# Tuning a minibinder against a bacterial cyclase/dehydrase

The target is a bacterial cyclase/dehydrase: MPIYEKRSRIAATPERVFAFHEAPDALERLTPPWESARVLEKSAGIDVGAKVALVMRLGPVSIRWDAEHTAYEKGRMFQDVQRKGPFRKWEHTHTMLPDGEGGCWLVDRIDYEVPLGKLGTWVADRMVRKRLERMFTYRHDLTRRACEERT

The starting binder is: MEARERFEDLIWAIVHFLLRAKRAARGTPALNLVSFITFLFQGAFGPDFRRAAARRGISEEDDEEDADQ

All structures and binding outcomes here are predicted by computation, and none has been measured.

## 1. Ser35Tyr

Problem: The starting binder is our first reference, the design to beat. Does Ser35Tyr, in its second helix, raise predicted binding?

Solution: It doesn't; predicted binding is flat. Ser35 rests against the target's Pro86, and the larger tyrosine also reaches target Ile63, Arg64 and Gly85. Covering more surface brings no clear benefit here, so serine stays.

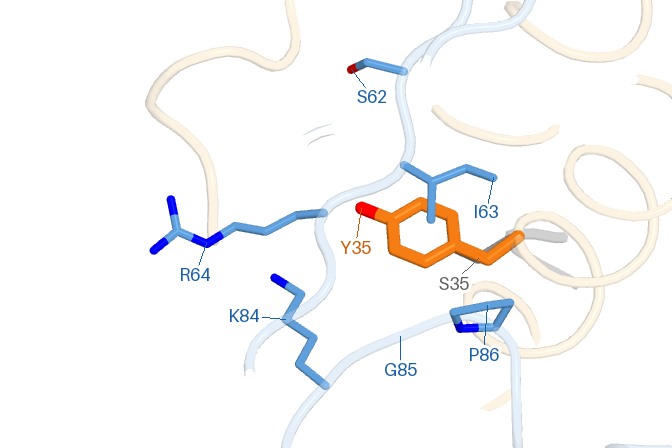
Ser35Tyr beside target Ile63, Arg64, Gly85 and Pro86, with the old side chain gray, the new one orange and target residues blue. In every panel, a dashed line is a polar contact in that particular model; the text follows the consensus of the predictions, so the two can differ.

## 2. Ser59Gln

Problem: Could Ser59Gln, in the binder's loop-like tail, cost it some of its grip?

Solution: No, the modelled grip stays as before. Serine only grazes the target's Pro60, and glutamine finds no lasting partner, so there seems little to lose. The reference is unchanged.

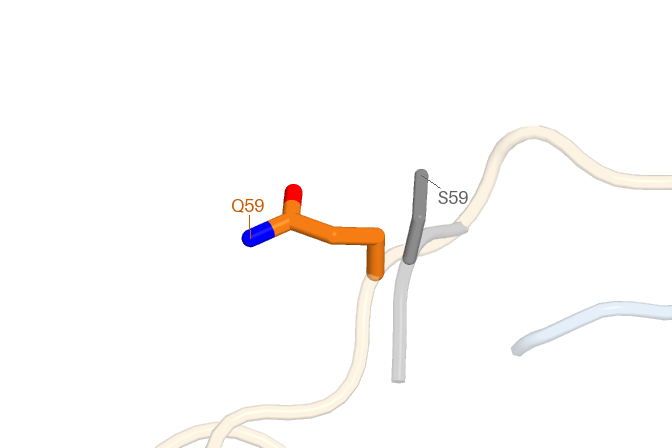
Ser59Gln, with no target residue close enough to draw.

## 3. Leu40Lys

Problem: How does Leu40Lys, in helix 2, stack up against the reference?

Solution: It falls far behind in predicted binding and is dropped. Leu40 lies against Met127 on a target helix, whereas the lysine variant cannot be placed reliably on the target. A likely reason is that burying a charge against nonpolar surface strips away its water and offers nothing in return.

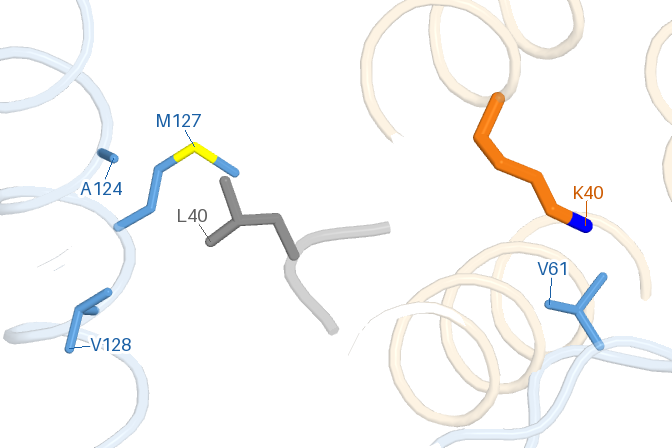
Leu40Lys laid onto the earlier design's pose, near target Ala124, Met127 and Val128.

## 4. Phe36Tyr and Phe49Ile

Problem: Do Phe36Tyr and Phe49Ile, both in helix 2, weaken the interaction?

Solution: No, the computed interaction is essentially unaffected. Tyr36 keeps phenylalanine's contacts with target Pro86, Phe87, Val114 and Pro115 but loses Leu116, Ala124 and Val128. Ile49 holds target Leu58 and lets go of Gly59 and Pro60.

New contacts may compensate: binder Trp12 meets target Pro60, and binder Gln42 hydrogen-bonds to the backbone of target Arg57. Neither substitution is kept.

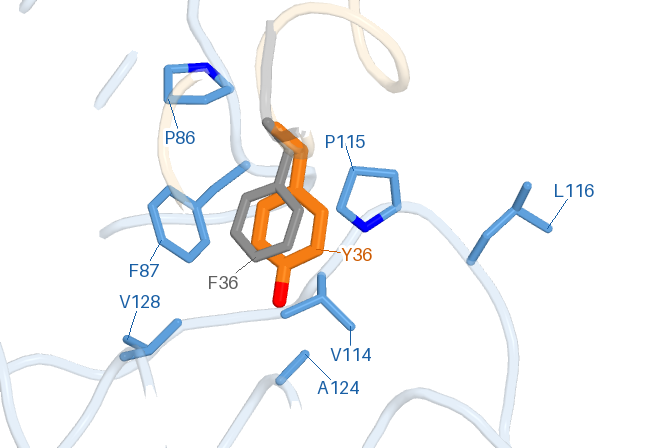
Phe36Tyr among target Pro86, Phe87, Val114, Pro115, Leu116, Ala124 and Val128.

## 5. Asn32Leu and Thr38Pro

Problem: True or false: Asn32Leu with Thr38Pro, both in helix 2, would cost some binding.

Solution: True, the predicted loss is large, and no trustworthy bound arrangement emerges. In the reference, Asn32 hydrogen-bonds to the target backbone at Gly85 and Phe87, while Thr38 nestles against target Leu58, Val61 and Ile63. Leucine's side chain cannot make those bonds, and proline tends to disrupt a helix. Either could be responsible, and both are discarded.

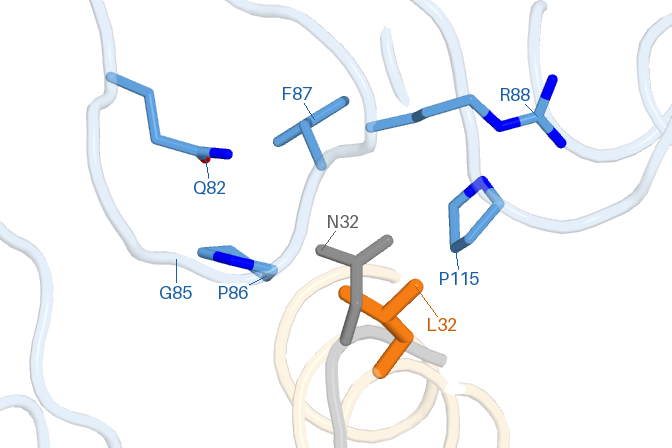
Asn32Leu beside target Gly85, Pro86, Phe87 and Pro115.

## 6. Asn32Arg

Problem: Say whether Asn32Arg raises binding.

Solution: It does in the prediction, and this variant becomes the reference. Asparagine touches target Pro115 and bonds to the backbone of Gly85 and Phe87. In this model, arginine gives up those bonds and lies against both Pro86 and Pro115. Its long hydrocarbon stem may suit the proline rings while letting the charged tip reach water or backbone oxygens.

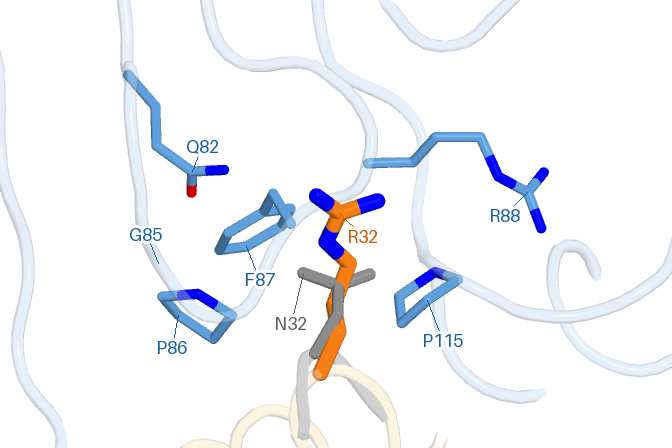
Asn32Arg beside target Gly85, Pro86, Phe87 and Pro115.

## 7. Gln42Ile

Problem: Could Gln42Ile, in helix 2, loosen the binder's grip?

Solution: No, the predicted grip is about the same. Gln42 touches target Leu58 and hydrogen-bonds to Arg131. Isoleucine trades that bond for added contact with target Met56, Arg57 and Ile63. Meanwhile, binder Thr38, Phe49 and Glu60 lose touch with target Leu58, Pro60 and Gly59, respectively. Gains and losses appear to cancel, and glutamine stays.

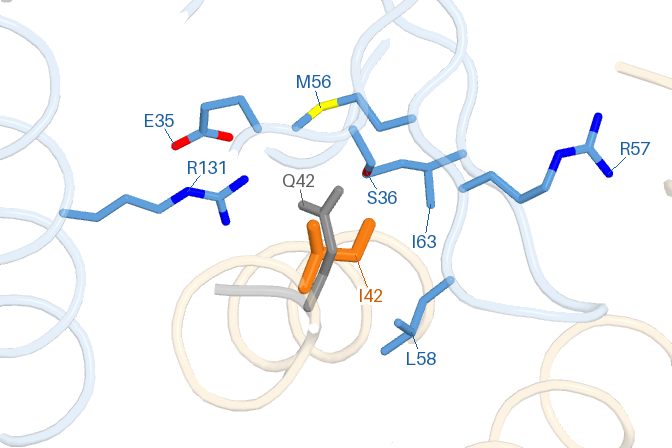
Gln42Ile with target Met56, Arg57, Leu58, Ile63 and Arg131.

## 8. Phe39Val and Gln42Val

Problem: How does the helix 2 pair Phe39Val and Gln42Val compare with the reference?

Solution: It comes in behind on computed binding and is not kept. Val39 retains target Met56, Pro86 and a backbone hydrogen bond to Arg131, and adds Ile63, but loses the aromatic Trp65 and Phe87. Val42 still touches target Leu58 but cannot replace glutamine's bond to Arg131. Binder Lys22 also loses a hydrogen bond to target Ser62.

Removing the large ring plausibly leaves a hollow underfilled, though the two substitutions' effects cannot be separated.

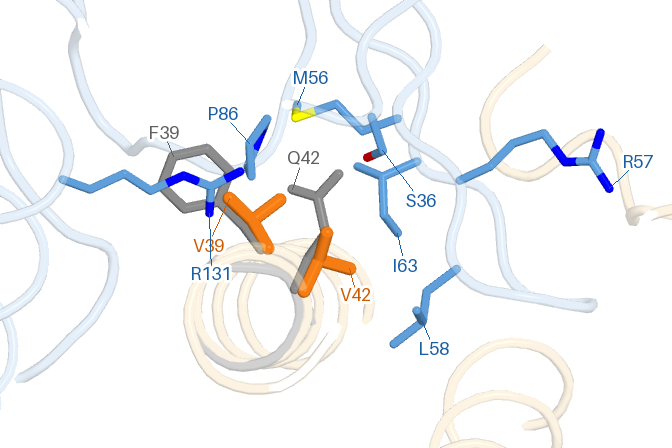
Phe39Val and Gln42Val with target Met56, Leu58, Ile63, Pro86 and Arg131.

## 9. Arg4Gln

Problem: Does Arg4Gln, early in helix 1, weaken the interaction?

Solution: Yes, the modelled interaction weakens, so arginine stays. Neither side chain has a steady partner on the target, although binder His16 loses contact with target Pro60. The effect may be indirect, through charge or helix positioning, but the contacts do not settle it.

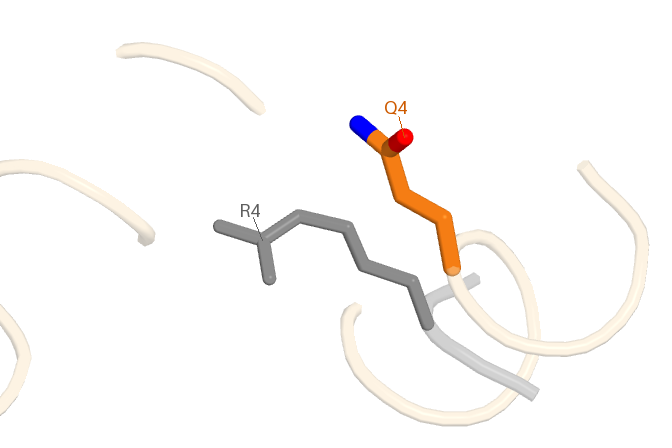
Arg4Gln, with no target residue near enough to show.

## 10. Arg32His and Phe36Ala

Problem: True or false: Arg32His with Phe36Ala would cost some binding.

Solution: False; predicted binding is retained. His32 keeps arginine's contacts with target Pro86 and Pro115 and hydrogen-bonds to the backbone of Gly85 and Phe87. Of the broad target patch that phenylalanine covers, Ala36 reaches only Pro115 and Leu116.

Histidine's bonds, and a new contact between binder Leu40 and target Ala124, may offset the missing ring. With no net gain, the reference stands.

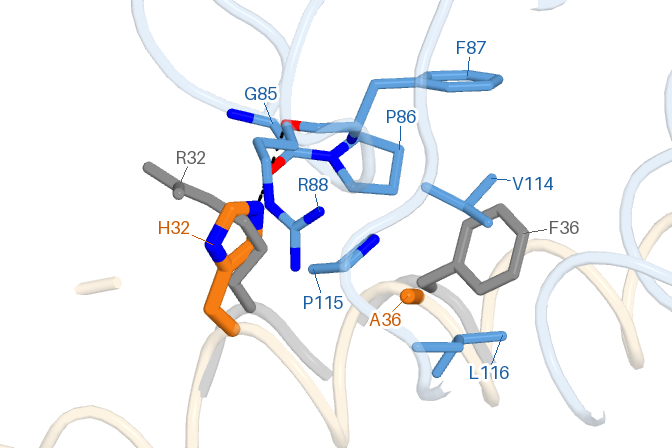
Arg32His and Phe36Ala near target Gly85, Pro86, Phe87, Pro115 and Leu116.

## 11. Phe41Met and Asp63Glu

Problem: Say whether Phe41Met in helix 2, together with Asp63Glu in the tail, raises binding.

Solution: The pair does raise predicted binding, and both substitutions enter the reference. Met41 only brushes target Leu58, as phenylalanine does, and Glu63 touches target Pro60 more lightly than aspartate. Elsewhere, binder Leu40 gains contact with target Ala124.

Flexible methionine might help the helix settle, but the direct contacts do not explain the gain, and this trial cannot credit either substitution alone.

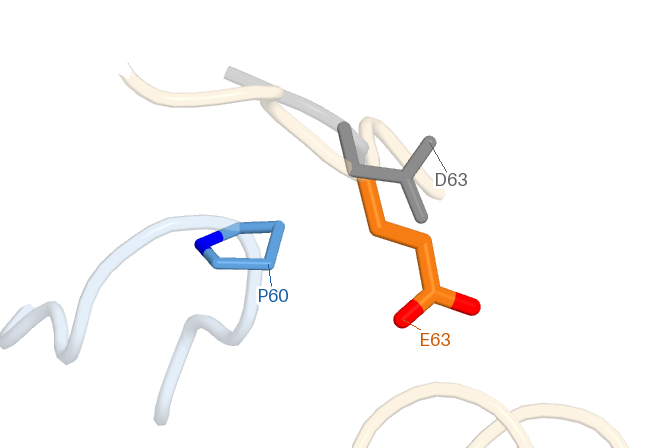
Asp63Glu beside target Pro60.

## 12. Gln42Tyr and Glu60Leu

Problem: Could Gln42Tyr, with Glu60Leu in the tail, cost the binder some grip?

Solution: Yes, the predicted grip loosens sharply, and both are dropped. In the reference, Gln42 hydrogen-bonds to target Ser36 and Arg131. Tyrosine spreads across target Glu35, Ser36, Met56, Arg57, Leu58 and Arg131, bonding to the Ser36 backbone but no longer to Arg131. Leu60 loses glutamate's faint contact with target Arg57.

Binder Leu40 also parts from target Ala124, and binder Phe49 from target Leu58. The bulky ring may be wedging the helix away, though the lost tail charge could matter too.

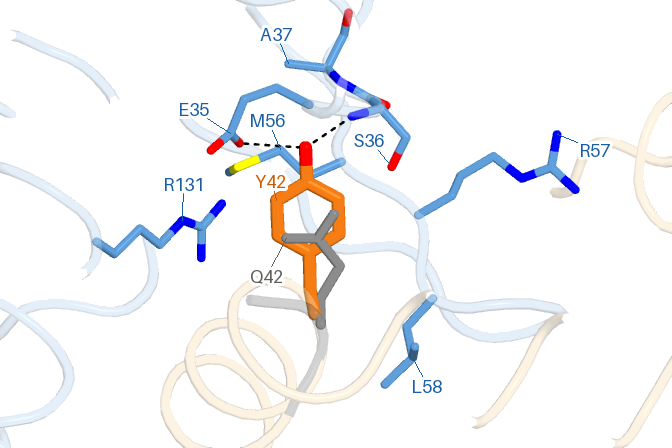
Gln42Tyr among target Glu35, Ser36, Met56, Arg57, Leu58 and Arg131.

## 13. Glu63Ser

Problem: How does Glu63Ser, in the tail, stack up against the reference?

Solution: It is roughly level in modelled binding, and glutamate stays. Glu63 skims target Pro60, while serine makes no persistent contact. Since glutamate seems dispensable, Met41 becomes the likelier source of the gain in trial 11.

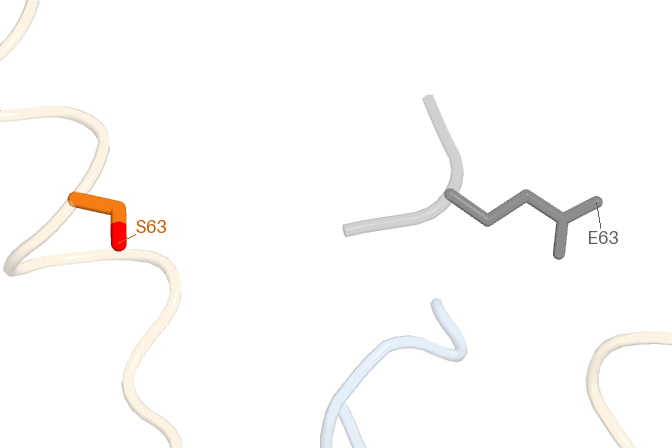
Glu63Ser, with the old binder laid onto the new pose and no target residue close enough to draw.

## 14. Arg32Gln and Asp68Glu

Problem: Do Arg32Gln in helix 2 and Asp68Glu in the tail weaken the interaction?

Solution: Yes, the computed interaction is weaker, and neither is kept. Gln32 preserves arginine's contacts with target Pro86 and Pro115, along with the bond to the Phe87 backbone that arginine makes in this reference. It even adds a bond to target Gly85. Either acid at binder position 68 scarcely reaches target Arg64.

These local contacts do not explain the decline. The binder may sit differently, since its Thr38 and Leu40 lose target Leu58 and Ala124, respectively, while its Leu18 gains target Val61.

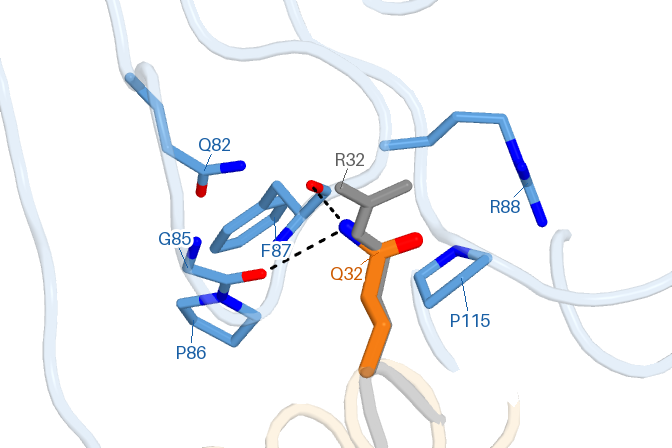
Arg32Gln beside target Gly85, Pro86, Phe87 and Pro115.

## 15. Met41Leu

Problem: True or false: Met41Leu, in helix 2, would cost some binding.

Solution: True, predicted binding falls, so methionine stays. Leucine actually sits more fully against target Leu58, which methionine only grazes, so contact alone does not account for the result. An unbranched, flexible chain may fit this edge of the interface better than a branched one.

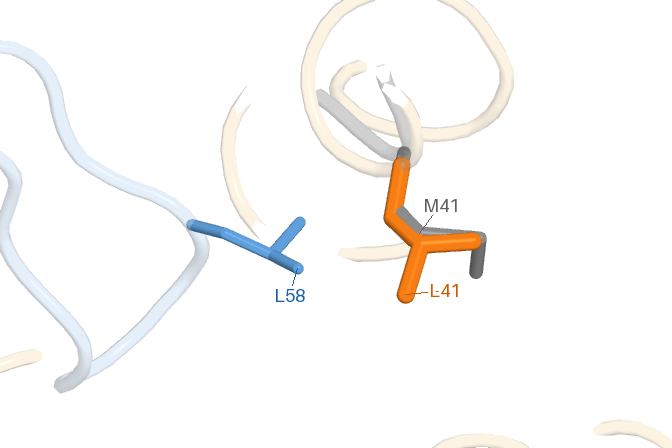
Met41Leu next to target Leu58.

## 16. Asp62Gln

Problem: Say whether Asp62Gln, in the tail, raises binding.

Solution: It doesn't; it lowers predicted binding, and aspartate is retained. Neither residue holds on to the target, though binder Thr38 loses its contact with target Leu58. Aspartate might help shape the tail or supply useful negative charge, but the contacts leave the cause open.

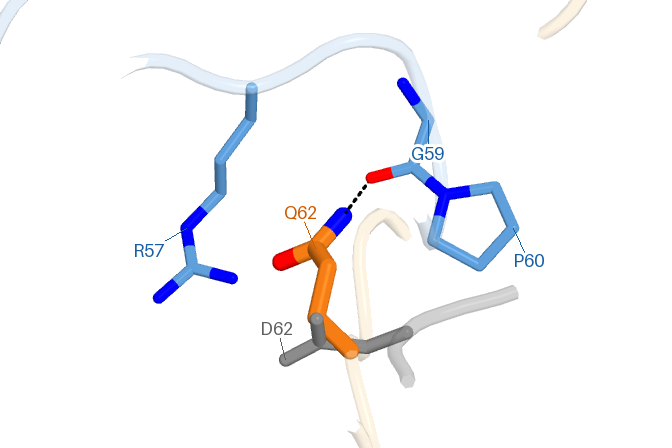
Asp62Gln near target Arg57, Gly59 and Pro60.

## 17. Ser35Leu

Problem: Could Ser35Leu, in helix 2, cost the binder some of its grip?

Solution: No, the modelled grip tightens, and Leu35 joins the reference. Serine touches only target Pro86, whereas leucine spans Pro86 and Ile63 on a nearby strand. Binder Leu33 also picks up target Leu116.

A medium-sized hydrophobic side chain seems well matched to these nonpolar partners. Tyrosine reaches both in trial 1 without a predicted gain, which suggests that shape and polarity matter as well as reach, although the rest of the binder has changed since then.

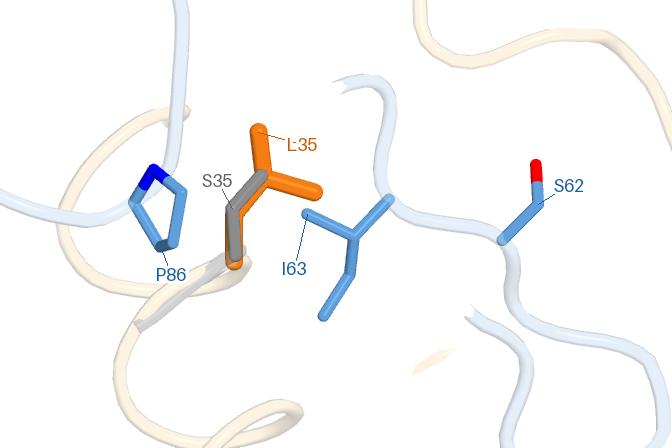
Ser35Leu with target Ser62, Ile63 and Pro86.

## 18. Gln69His

Problem: How does Gln69His, at the binder's C-terminus, compare with the reference?

Solution: The two are roughly level in predicted binding. Glutamine leans on target Lys84, while histidine has no stable contact. Chain ends are often mobile, which may be why this contact seems to count for little. Glutamine stays.

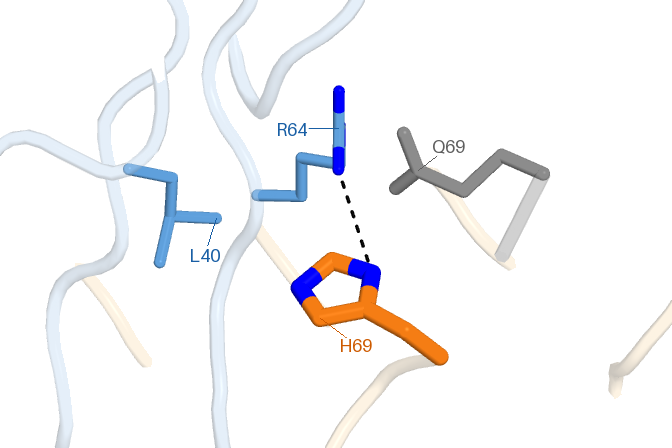
Gln69His near the target's Leu40 and Arg64, with the old binder laid onto the new pose.

## 19. Glu60Asn and Glu64Met

Problem: Do the tail substitutions Glu60Asn and Glu64Met weaken the interaction?

Solution: No, the computed interaction is essentially unchanged. Binder position 60 brushes target Arg57 before and after, while position 64 shifts its glancing contact from target Pro60 to Arg57. These peripheral charges appear dispensable as a pair, and the reference stands.

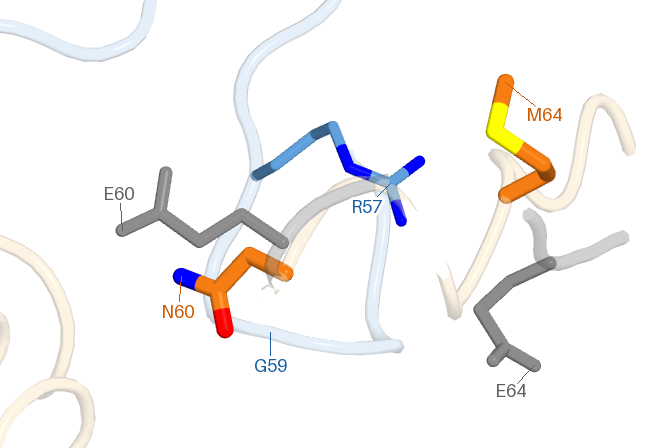
Glu60Asn and Glu64Met near target Arg57 and Gly59, with the old binder laid onto the new pose.

## The best design

The variant from trial 17 ranks best overall and is predicted to bind far better than the start. It carries Asn32Arg, Ser35Leu, Phe41Met and Asp63Glu.

Its sequence is: MEARERFEDLIWAIVHFLLRAKRAARGTPALRLVLFITFLMQGAFGPDFRRAAARRGISEEDEEEDADQ

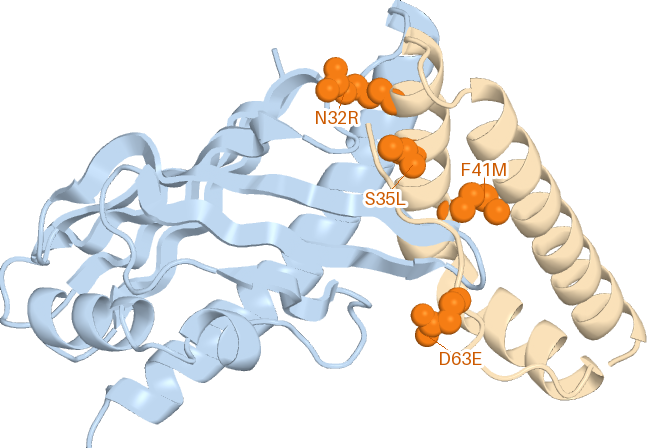
The final complex, with the target pale blue, the binder pale orange and the side chains that differ from the start as orange spheres.

## What this target wants from a binder

The predictions favor a largely hydrophobic face on binder helix 2. Leu35 bridges target Ile63 and Pro86, Thr38 meets target Leu58, Val61 and Ile63, and Leu40 covers target Ala124 and Met127. Phe39 reaches target Trp65 and Phe87, and its ring looks worth keeping. Phe36 covers a broad patch around target Pro115, though tyrosine and alanine are each tolerated alongside a second substitution. From helix 1, Val15, His16 and Leu19 line the target stretch from Leu58 to Val61, and Lys22 hydrogen-bonds to target Ser62.

Around that core, the predictions favor arginine at binder position 32, which in the final model combines contact with target Pro86 and Pro115 and bonds to the Gly85 and Phe87 backbone. They prefer flexible methionine at position 41 and a medium-sized residue at 42, either glutamine for hydrogen bonding or isoleucine for packing.

The largest predicted losses argue against lysine at position 40 and, less certainly because the substitutions come in pairs, against proline within helix 2 or a bulky ring at 42. Much of the tail tolerates change, but binder Asp62 and Arg4 are best left alone: replacing either with glutamine lowers predicted binding even though neither steadily touches the target.